User: The target is a bacterial DUF6471 domain-containing protein. Where does this 68-residue minibinder sit on it?

Target: MNMKAREQIKSLLAAKNIKMKELCLLLSEKMGKNYSSNNLSNKLIRGSITYNEVLLIADILGYKITFIDTEDFKKRGGGEKPPRHS

Starting binder: SPLPFEIVGNYIIILSGGRLIIAVEKDKKPDPRELRRALRAFLRRNRDLLTERQKRIIRDMIEYLEQQ

This is the structural model for those sequences.
């Protein structure tokens, strides 16, 4: 039940006083190709937006990556065997 | 259709496959207590969309942050 991606983005844009068209202009610039507000809205509704697209949106909206975790992090954290050799 | 991300508090949480990415507003420092709450909310809201593997990734991050 996470079909509210578009609503979350619109709410965040409103809080930052950025219009959807303005976001898409900046996305188009960063991607080097036309990226319309209809395209973005449809991707948000359908859940077809990529994490790279979300990362670009985050960058435009003034976010920075603070943590990246993968399955490899889980193996390392859960398999802390090397440090158990005291 | 599954949503790979959610905005929770000051964070954007992105989970796609086996990759968890967390972003915070650039003028703010991550707070482990605040981030734990955001991750729990993300887990709660997306429970039906996440695989068991993805849930475990999130729970492991919450546990890690409890020790910080």
């Amino acid at each position: 039940m996470n079909m509210k991606a578009r609503e979350q983005i619109k709410s965040l844009l409103a809080a930052k006083n950025i219009k959807m068209k303005e976001l898409c202009l900046l996305l188009s610039e960063k991607m080097g190709k036309n990226y319309s507000s209809n395209n973005l809205s449809n991707k948000l509704i359908r859940g077809s937006i990529t994490y790279n697209e979300v990362l670009l949106i985050a960058d435009i909206l003034g976010y920075k990556i603070t943590f990246i975790d993968t399955e490899d992090f889980k193996k390392r954290g859960g398999g802390e065997k090397p440090p158990r050799h005291s | 259709s599954p949503l790979p991300f959610e905005i929770v508090g000051n964070y954007i949480i992105i989970l796609s496959g086996g990759r968890l990415i967390i972003a915070v507003e650039k003028d703010k420092k991550p707070d482990p207590r605040e981030l734990r709450r955001a991750l729990r909310a993300f887990l709660r809201r997306n429970r039906d969309l996440l695989t068991e593997r993805q849930k475990r990734i999130i729970r492991d991050m919450i546990e890690y942050l409890e020790q910080q």

Advisor: It covers a largely hydrophobic patch formed by target Ile9, Leu12, Tyr51, Val54, Leu55, Ala58 and Tyr63. The binder's third strand also pairs, backbone to backbone, with the target strand along Lys64 to Asp69. All structures and binding outcomes here are computed rather than measured. Each variant is compared with the template, the best binder so far.

User: What does L3F+I12V do to the binder?

Advisor: Leu3, in a loop, grazes target Asn2, while Ile12, on the second strand, rests against target Ala58 and Tyr63. Predicted affinity falls. Phe3 reaches target Ile49 and Val54, but Val12 loses Ala58. The shorter side chain may leave a gap, though neither substitution is isolated.

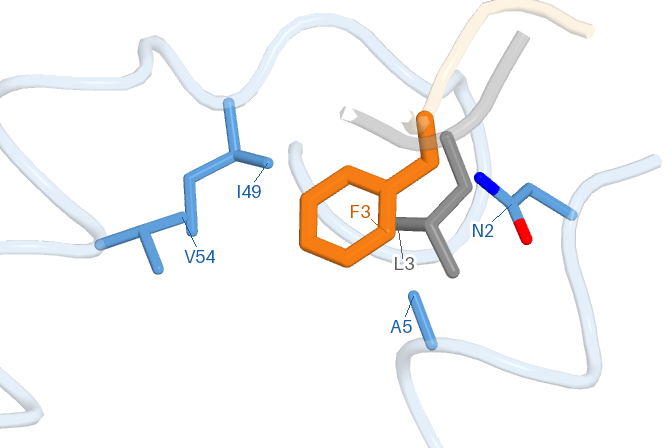
L3F is shown with target Asn2, Ala5, Ile49 and Val54 in blue, the old side chain in gray and the new one in orange. Throughout, dashed lines are the polar contacts of just the one model drawn; the description keeps to bonds found in a majority of the models.

User: What about E6F?

Advisor: Glu6, on the first strand, hydrogen-bonds to target Gln8. Predicted binding is essentially unchanged. Phe6 only brushes Gln8, so that bond may be dispensable, or offset by a new salt bridge between binder Lys26 and target Asp59.

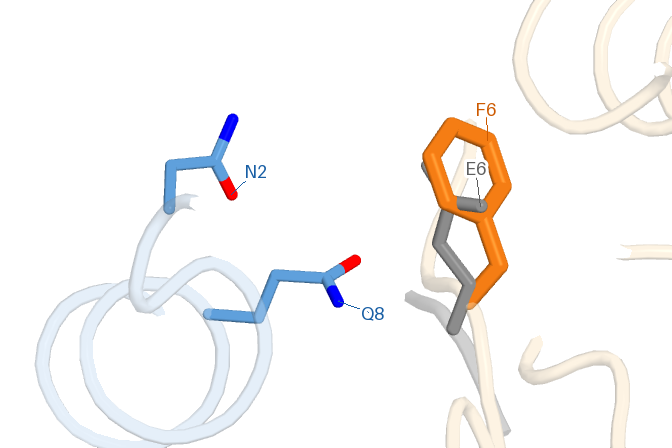
E6F is shown with target Asn2 and Gln8.

User: And A23M+R53H?

Advisor: Ala23, on the third strand, touches target Tyr63, and Arg53, on the second helix, forms a salt bridge with target Glu71. Predicted affinity stays about level. Met23 adds contacts with target Leu55, Ala58, Lys64 and Ile65, while His53 has no lasting partner. Both changes could be neutral, or they could cancel.

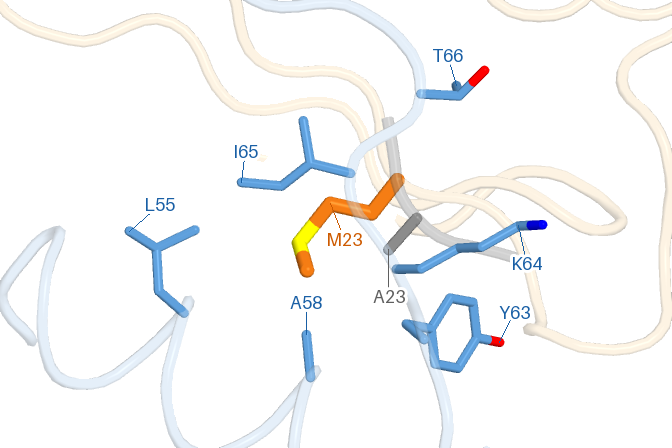
A23M appears among target Leu55, Ala58, Tyr63 and Ile65.

User: How does N10S+Y11E fare?

Advisor: Asn10, in a loop, and Tyr11, on the second strand, only skim target Tyr63. This variant is expected to be a much weaker binder. The replacements also skim that ring, but binder Phe5, Ile7 and Ile14 each lose a hydrophobic contact. Perhaps this turn helps position the neighboring strands.

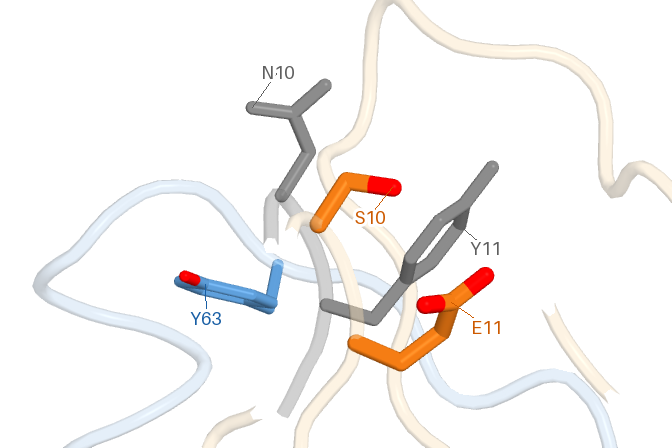
N10S+Y11E is shown beside target Tyr63.

User: What happens with S1D?

Advisor: Ser1, at the binder's N-terminus, scarcely meets target Gly47. Predicted binding holds steady. Asp1 is equally peripheral, which probably explains why the added charge matters little.

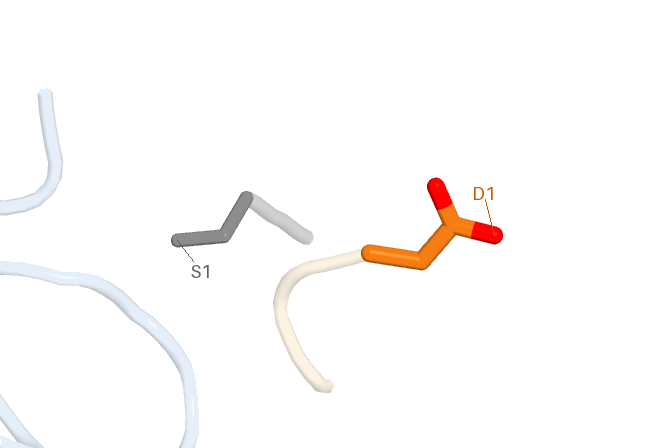
S1D is shown with the old binder laid onto the new pose.

User: And I12P+I22V?

Advisor: Ile12 contacts target Ala58 and Tyr63, while Ile22 lies against target Thr66 and Phe67 and hydrogen-bonds to their backbone. Predicted affinity falls sharply, and the binder cannot be placed reliably. Proline lacks an amide hydrogen and tends to disrupt strands, making it the likelier cause, although Val22 may contribute.

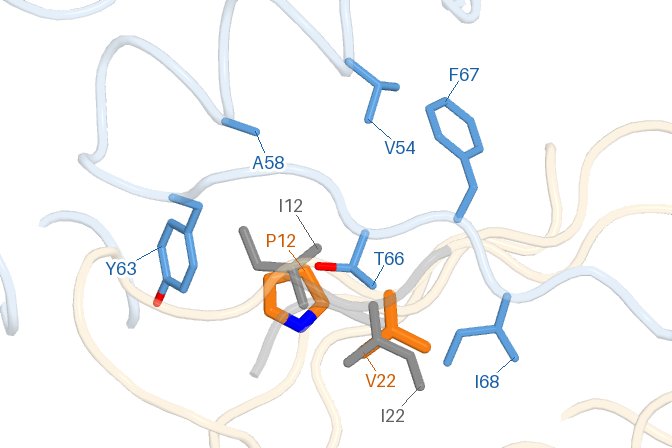
I12P+I22V appears with target Ala58, Tyr63, Thr66 and Phe67.

User: What does K28D do?

Advisor: Lys28, in the loop after the third strand, lightly touches target Lys64. Predicted binding is greatly reduced. Asp28 keeps that faint contact, while binder Phe5 and Ile7 lose target Ile49 and Ile9. E6F tolerates those same losses, so the contacts do not explain the drop.

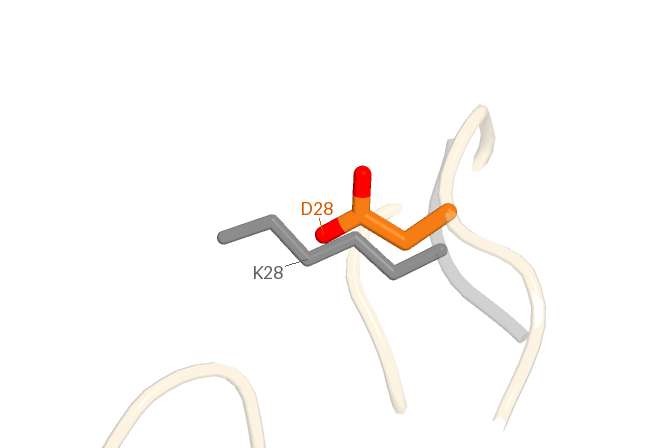
K28D is shown with no target residue close enough to draw.

User: How about L20A?

Advisor: Leu20, on the third strand, leans on target Asp69 and bonds to its backbone. Predicted affinity is about the same. Ala20 gives up the packing but still hydrogen-bonds to Asp69 through its own backbone, suggesting the side chain is secondary here.

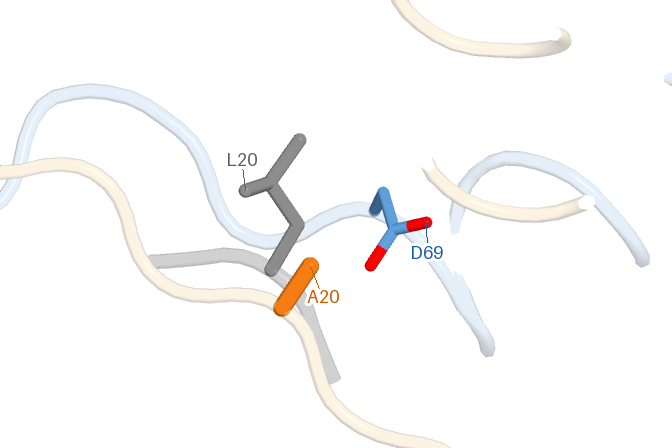
L20A is shown next to target Asp69.

User: What comes of I14L+R56W?

Advisor: Ile14, on the second strand, nestles against target Tyr51, Val54 and Leu55, whereas Arg56, on the second helix, has no stable target contact. Predicted binding is weaker. The pose shifts, Leu14 loses Leu55, and Trp56 just reaches target Glu80. Isoleucine's branching may fit the patch better, but either substitution could be responsible.

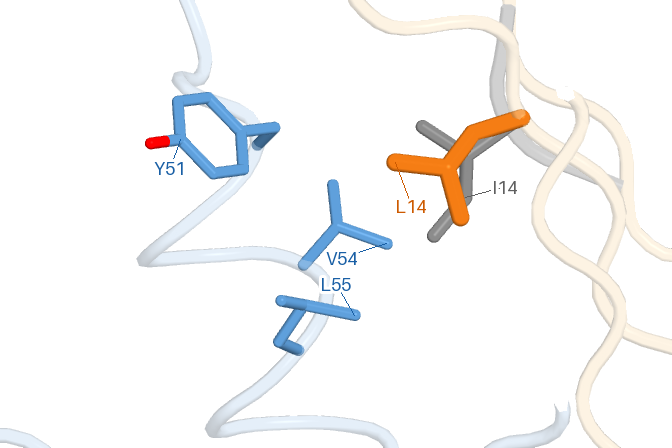
I14L appears with target Tyr51, Val54 and Leu55.

User: And L3V+R53A?

Advisor: Leu3 grazes target Asn2, and Arg53 pairs with target Glu71. Predicted binding is effectively unchanged. Val3 meets target Tyr51, and Ala53 drops the salt bridge. A second variant thus tolerates losing that bridge, which suggests it is optional.

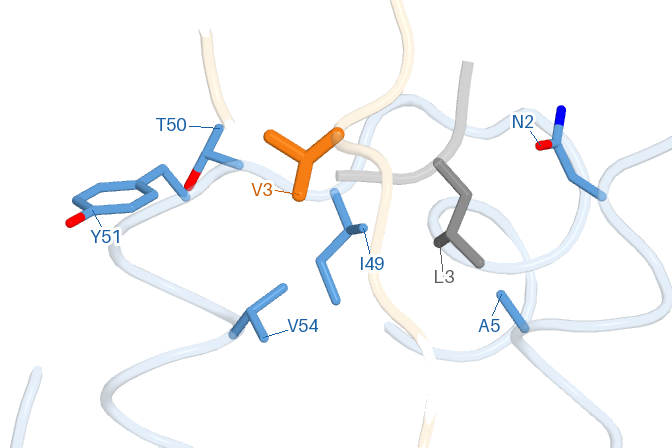
L3V is shown with target Asn2, Ile49, Tyr51 and Val54.

User: What about I21V+R45A?

Advisor: Ile21, on the third strand, sits among target Tyr51, Leu55, Ile65 and Ile68, while Arg45, on the first helix, has no consistent target partner. Predicted affinity rises, and this variant becomes the template. Val21 keeps all those contacts except Leu55, and Ala45 brushes target Lys4. Valine may fit more comfortably, or removing arginine may ease repulsion near that lysine. Their contributions cannot be separated.

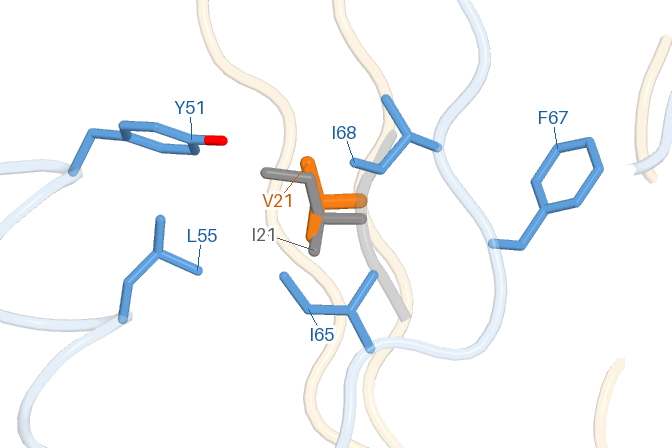
I21V appears among target Tyr51, Leu55, Ile65 and Ile68.

User: How does N10L fare?

Advisor: Asn10 makes only glancing contact with target Tyr63. Predicted affinity is far lower. Leu10 stays marginal, but binder Ile22, Val24 and Lys26 lose packing, and binder Arg53 approaches the like-charged target Lys74. Asparagine may support a turn geometry that other residues favor less, which would also fit N10S+Y11E.

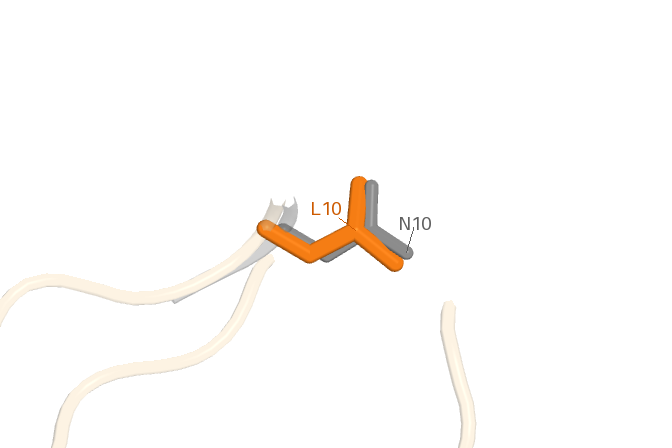
N10L is shown with no target residue in drawing range.

User: What happens with A23D?

Advisor: Ala23 rests on target Tyr63. Predicted binding is much weaker, and no dependable pose emerges. Since the larger methionine is tolerated in A23M+R53H, the likely problem is burying a charge in hydrophobic surroundings.

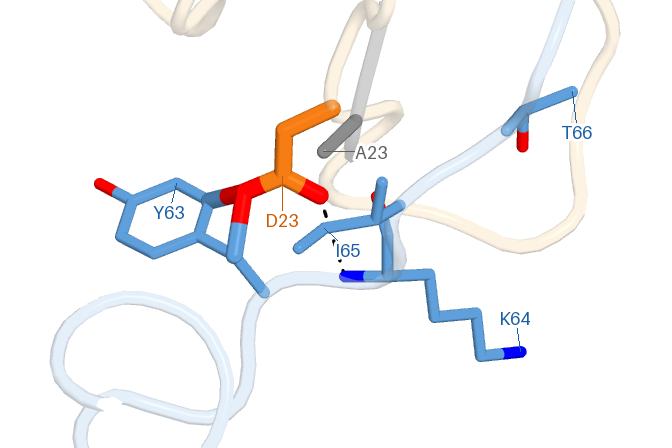
A23D is shown with target Tyr63, Lys64, Ile65 and Thr66.

User: And E6L?

Advisor: In this template, Glu6 forms a salt bridge with target Lys4 and a hydrogen bond with target Gln8. The variant is expected to be a stronger binder, so E6L is carried forward. Leu6 loses both bonds and merely grazes Gln8, leaving the gain unexplained by contacts. Leucine may suit the strand, but hydrophobicity alone seems insufficient, given the neutral E6F on the earlier template.

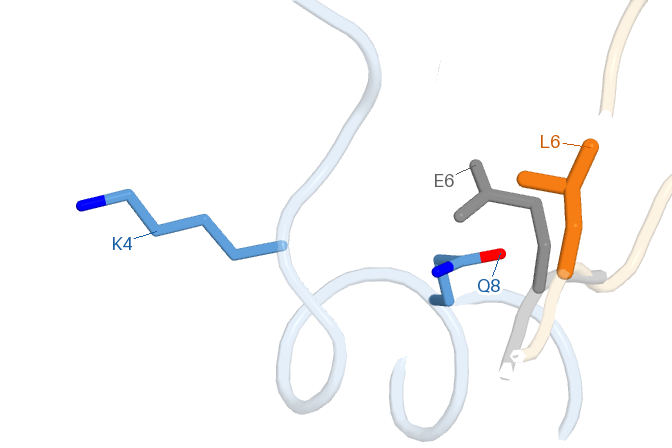
E6L appears beside target Lys4 and Gln8.

User: What does V24Y do?

Advisor: Val24, on the third strand, lies against target Lys64 and pairs with its backbone. Predicted binding is reduced. Tyr24 retains both interactions, so the contacts offer no clear cause. Compact, beta-branched valine may support this strand better.

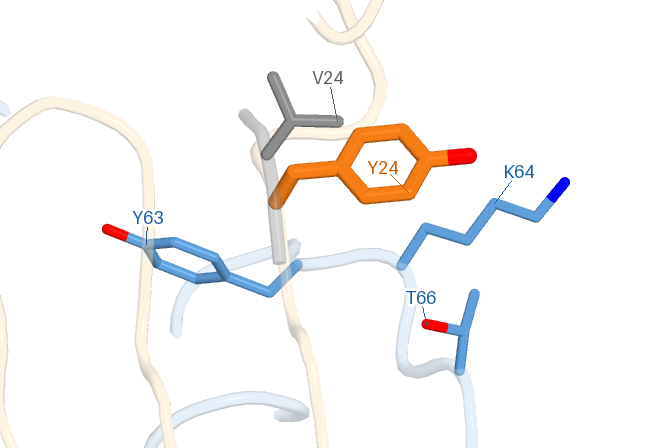
V24Y is shown with target Tyr63, Lys64 and Thr66.

User: How about N46F?

Advisor: Asn46, on the first helix, makes no lasting target contact. Predicted binding is improved, and N46F joins the template. Phe46 also stays off the target, but binder Phe5 gains a backbone hydrogen bond to target Gln8 and contacts with target Ile9 and Val54. The effect is probably indirect, perhaps through packing within the binder.

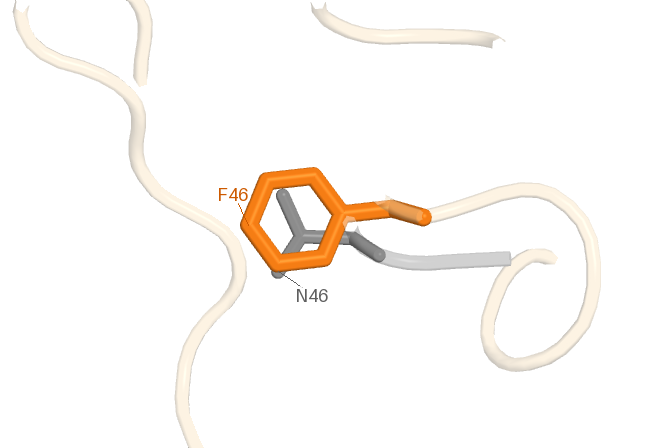
N46F is shown with no target residue near enough to include.

User: What comes of Y11Q?

Advisor: Tyr11 hardly touches target Tyr63. Predicted affinity is lower. Gln11 is similarly marginal, while binder Ile14 loses target Leu55 and binder Glu25 loses a hydrogen bond to Tyr63. The aromatic ring may brace the binder's sheet, consistent with N10S+Y11E.

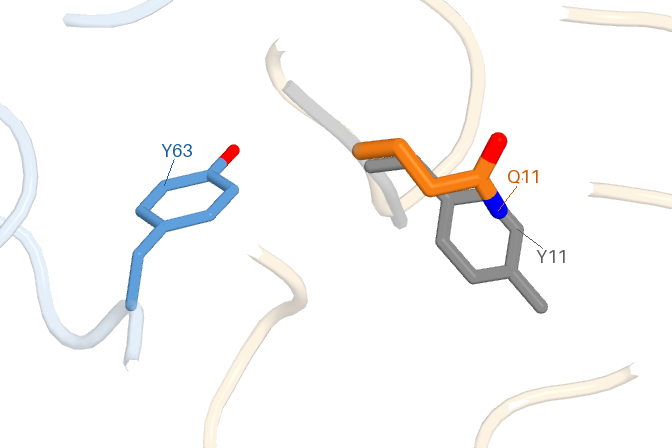
Y11Q appears next to target Tyr63.

User: And R19F?

Advisor: Arg19, at the start of the third strand, lies along target Tyr51 and Thr70. Predicted affinity falls. Phe19 contacts target Phe67 and Asp69 instead, and binder Phe5 loses its bond to target Gln8. Giving up the contact with Tyr51 may cost more than the new packing returns.

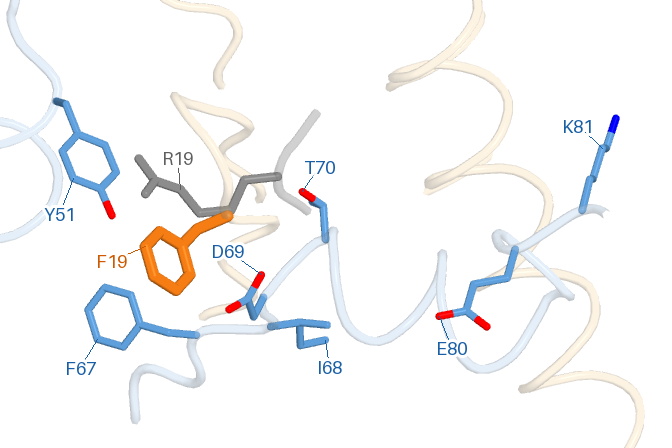
R19F is shown with target Tyr51, Phe67, Asp69 and Thr70.

User: Which design is best overall?

Advisor: The template carrying E6L+I21V+R45A+N46F, whose predicted binding is far stronger than the starting binder's and whose interface is confidently modelled.

Final binder: SPLPFLIVGNYIIILSGGRLVIAVEKDKKPDPRELRRALRAFLRAFRDLLTERQKRIIRDMIEYLEQQ

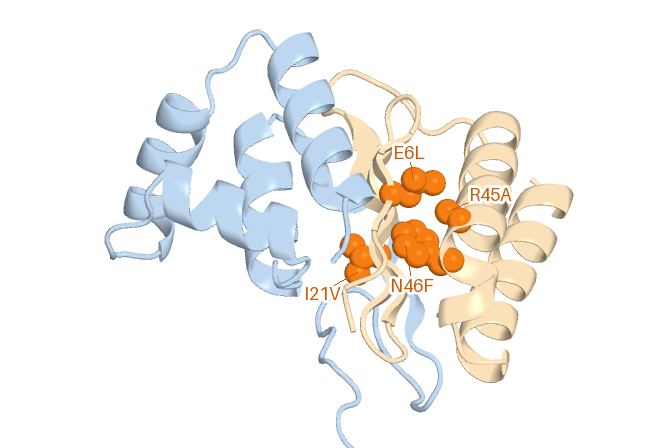
The final complex shows the target in pale blue, the binder in pale orange and the substituted side chains as orange spheres.

User: What does this target want from a binder?

Advisor: The predictions favor a strand that pairs with the target's backbone through binder positions 20, 22 and 24, beside a hydrophobic face. Binder Phe5 and Ile7 cover the target helix around Gln8, while binder Ile12, Ile14, Val21 and Ala23 cover the patch spanning target Tyr51 and Tyr63. Beta-branched side chains appear to suit binder positions 12, 14, 21 and 24, and a nonpolar one suits 23. At the rim, binder Arg19 lies on target Tyr51, and binder Glu25 pairs with target Lys16.

They also favor binder residues with little direct contact: Leu6, Asn10, Tyr11, Lys28 and Phe46, plus Ala45 in combination with Val21. The side chains at binder positions 1, 20 and 53 look more forgiving. The predictions argue against proline in the second strand, aspartate at 23 or 28, phenylalanine at 19, tyrosine at 24, and disturbing the turn at 10 and 11.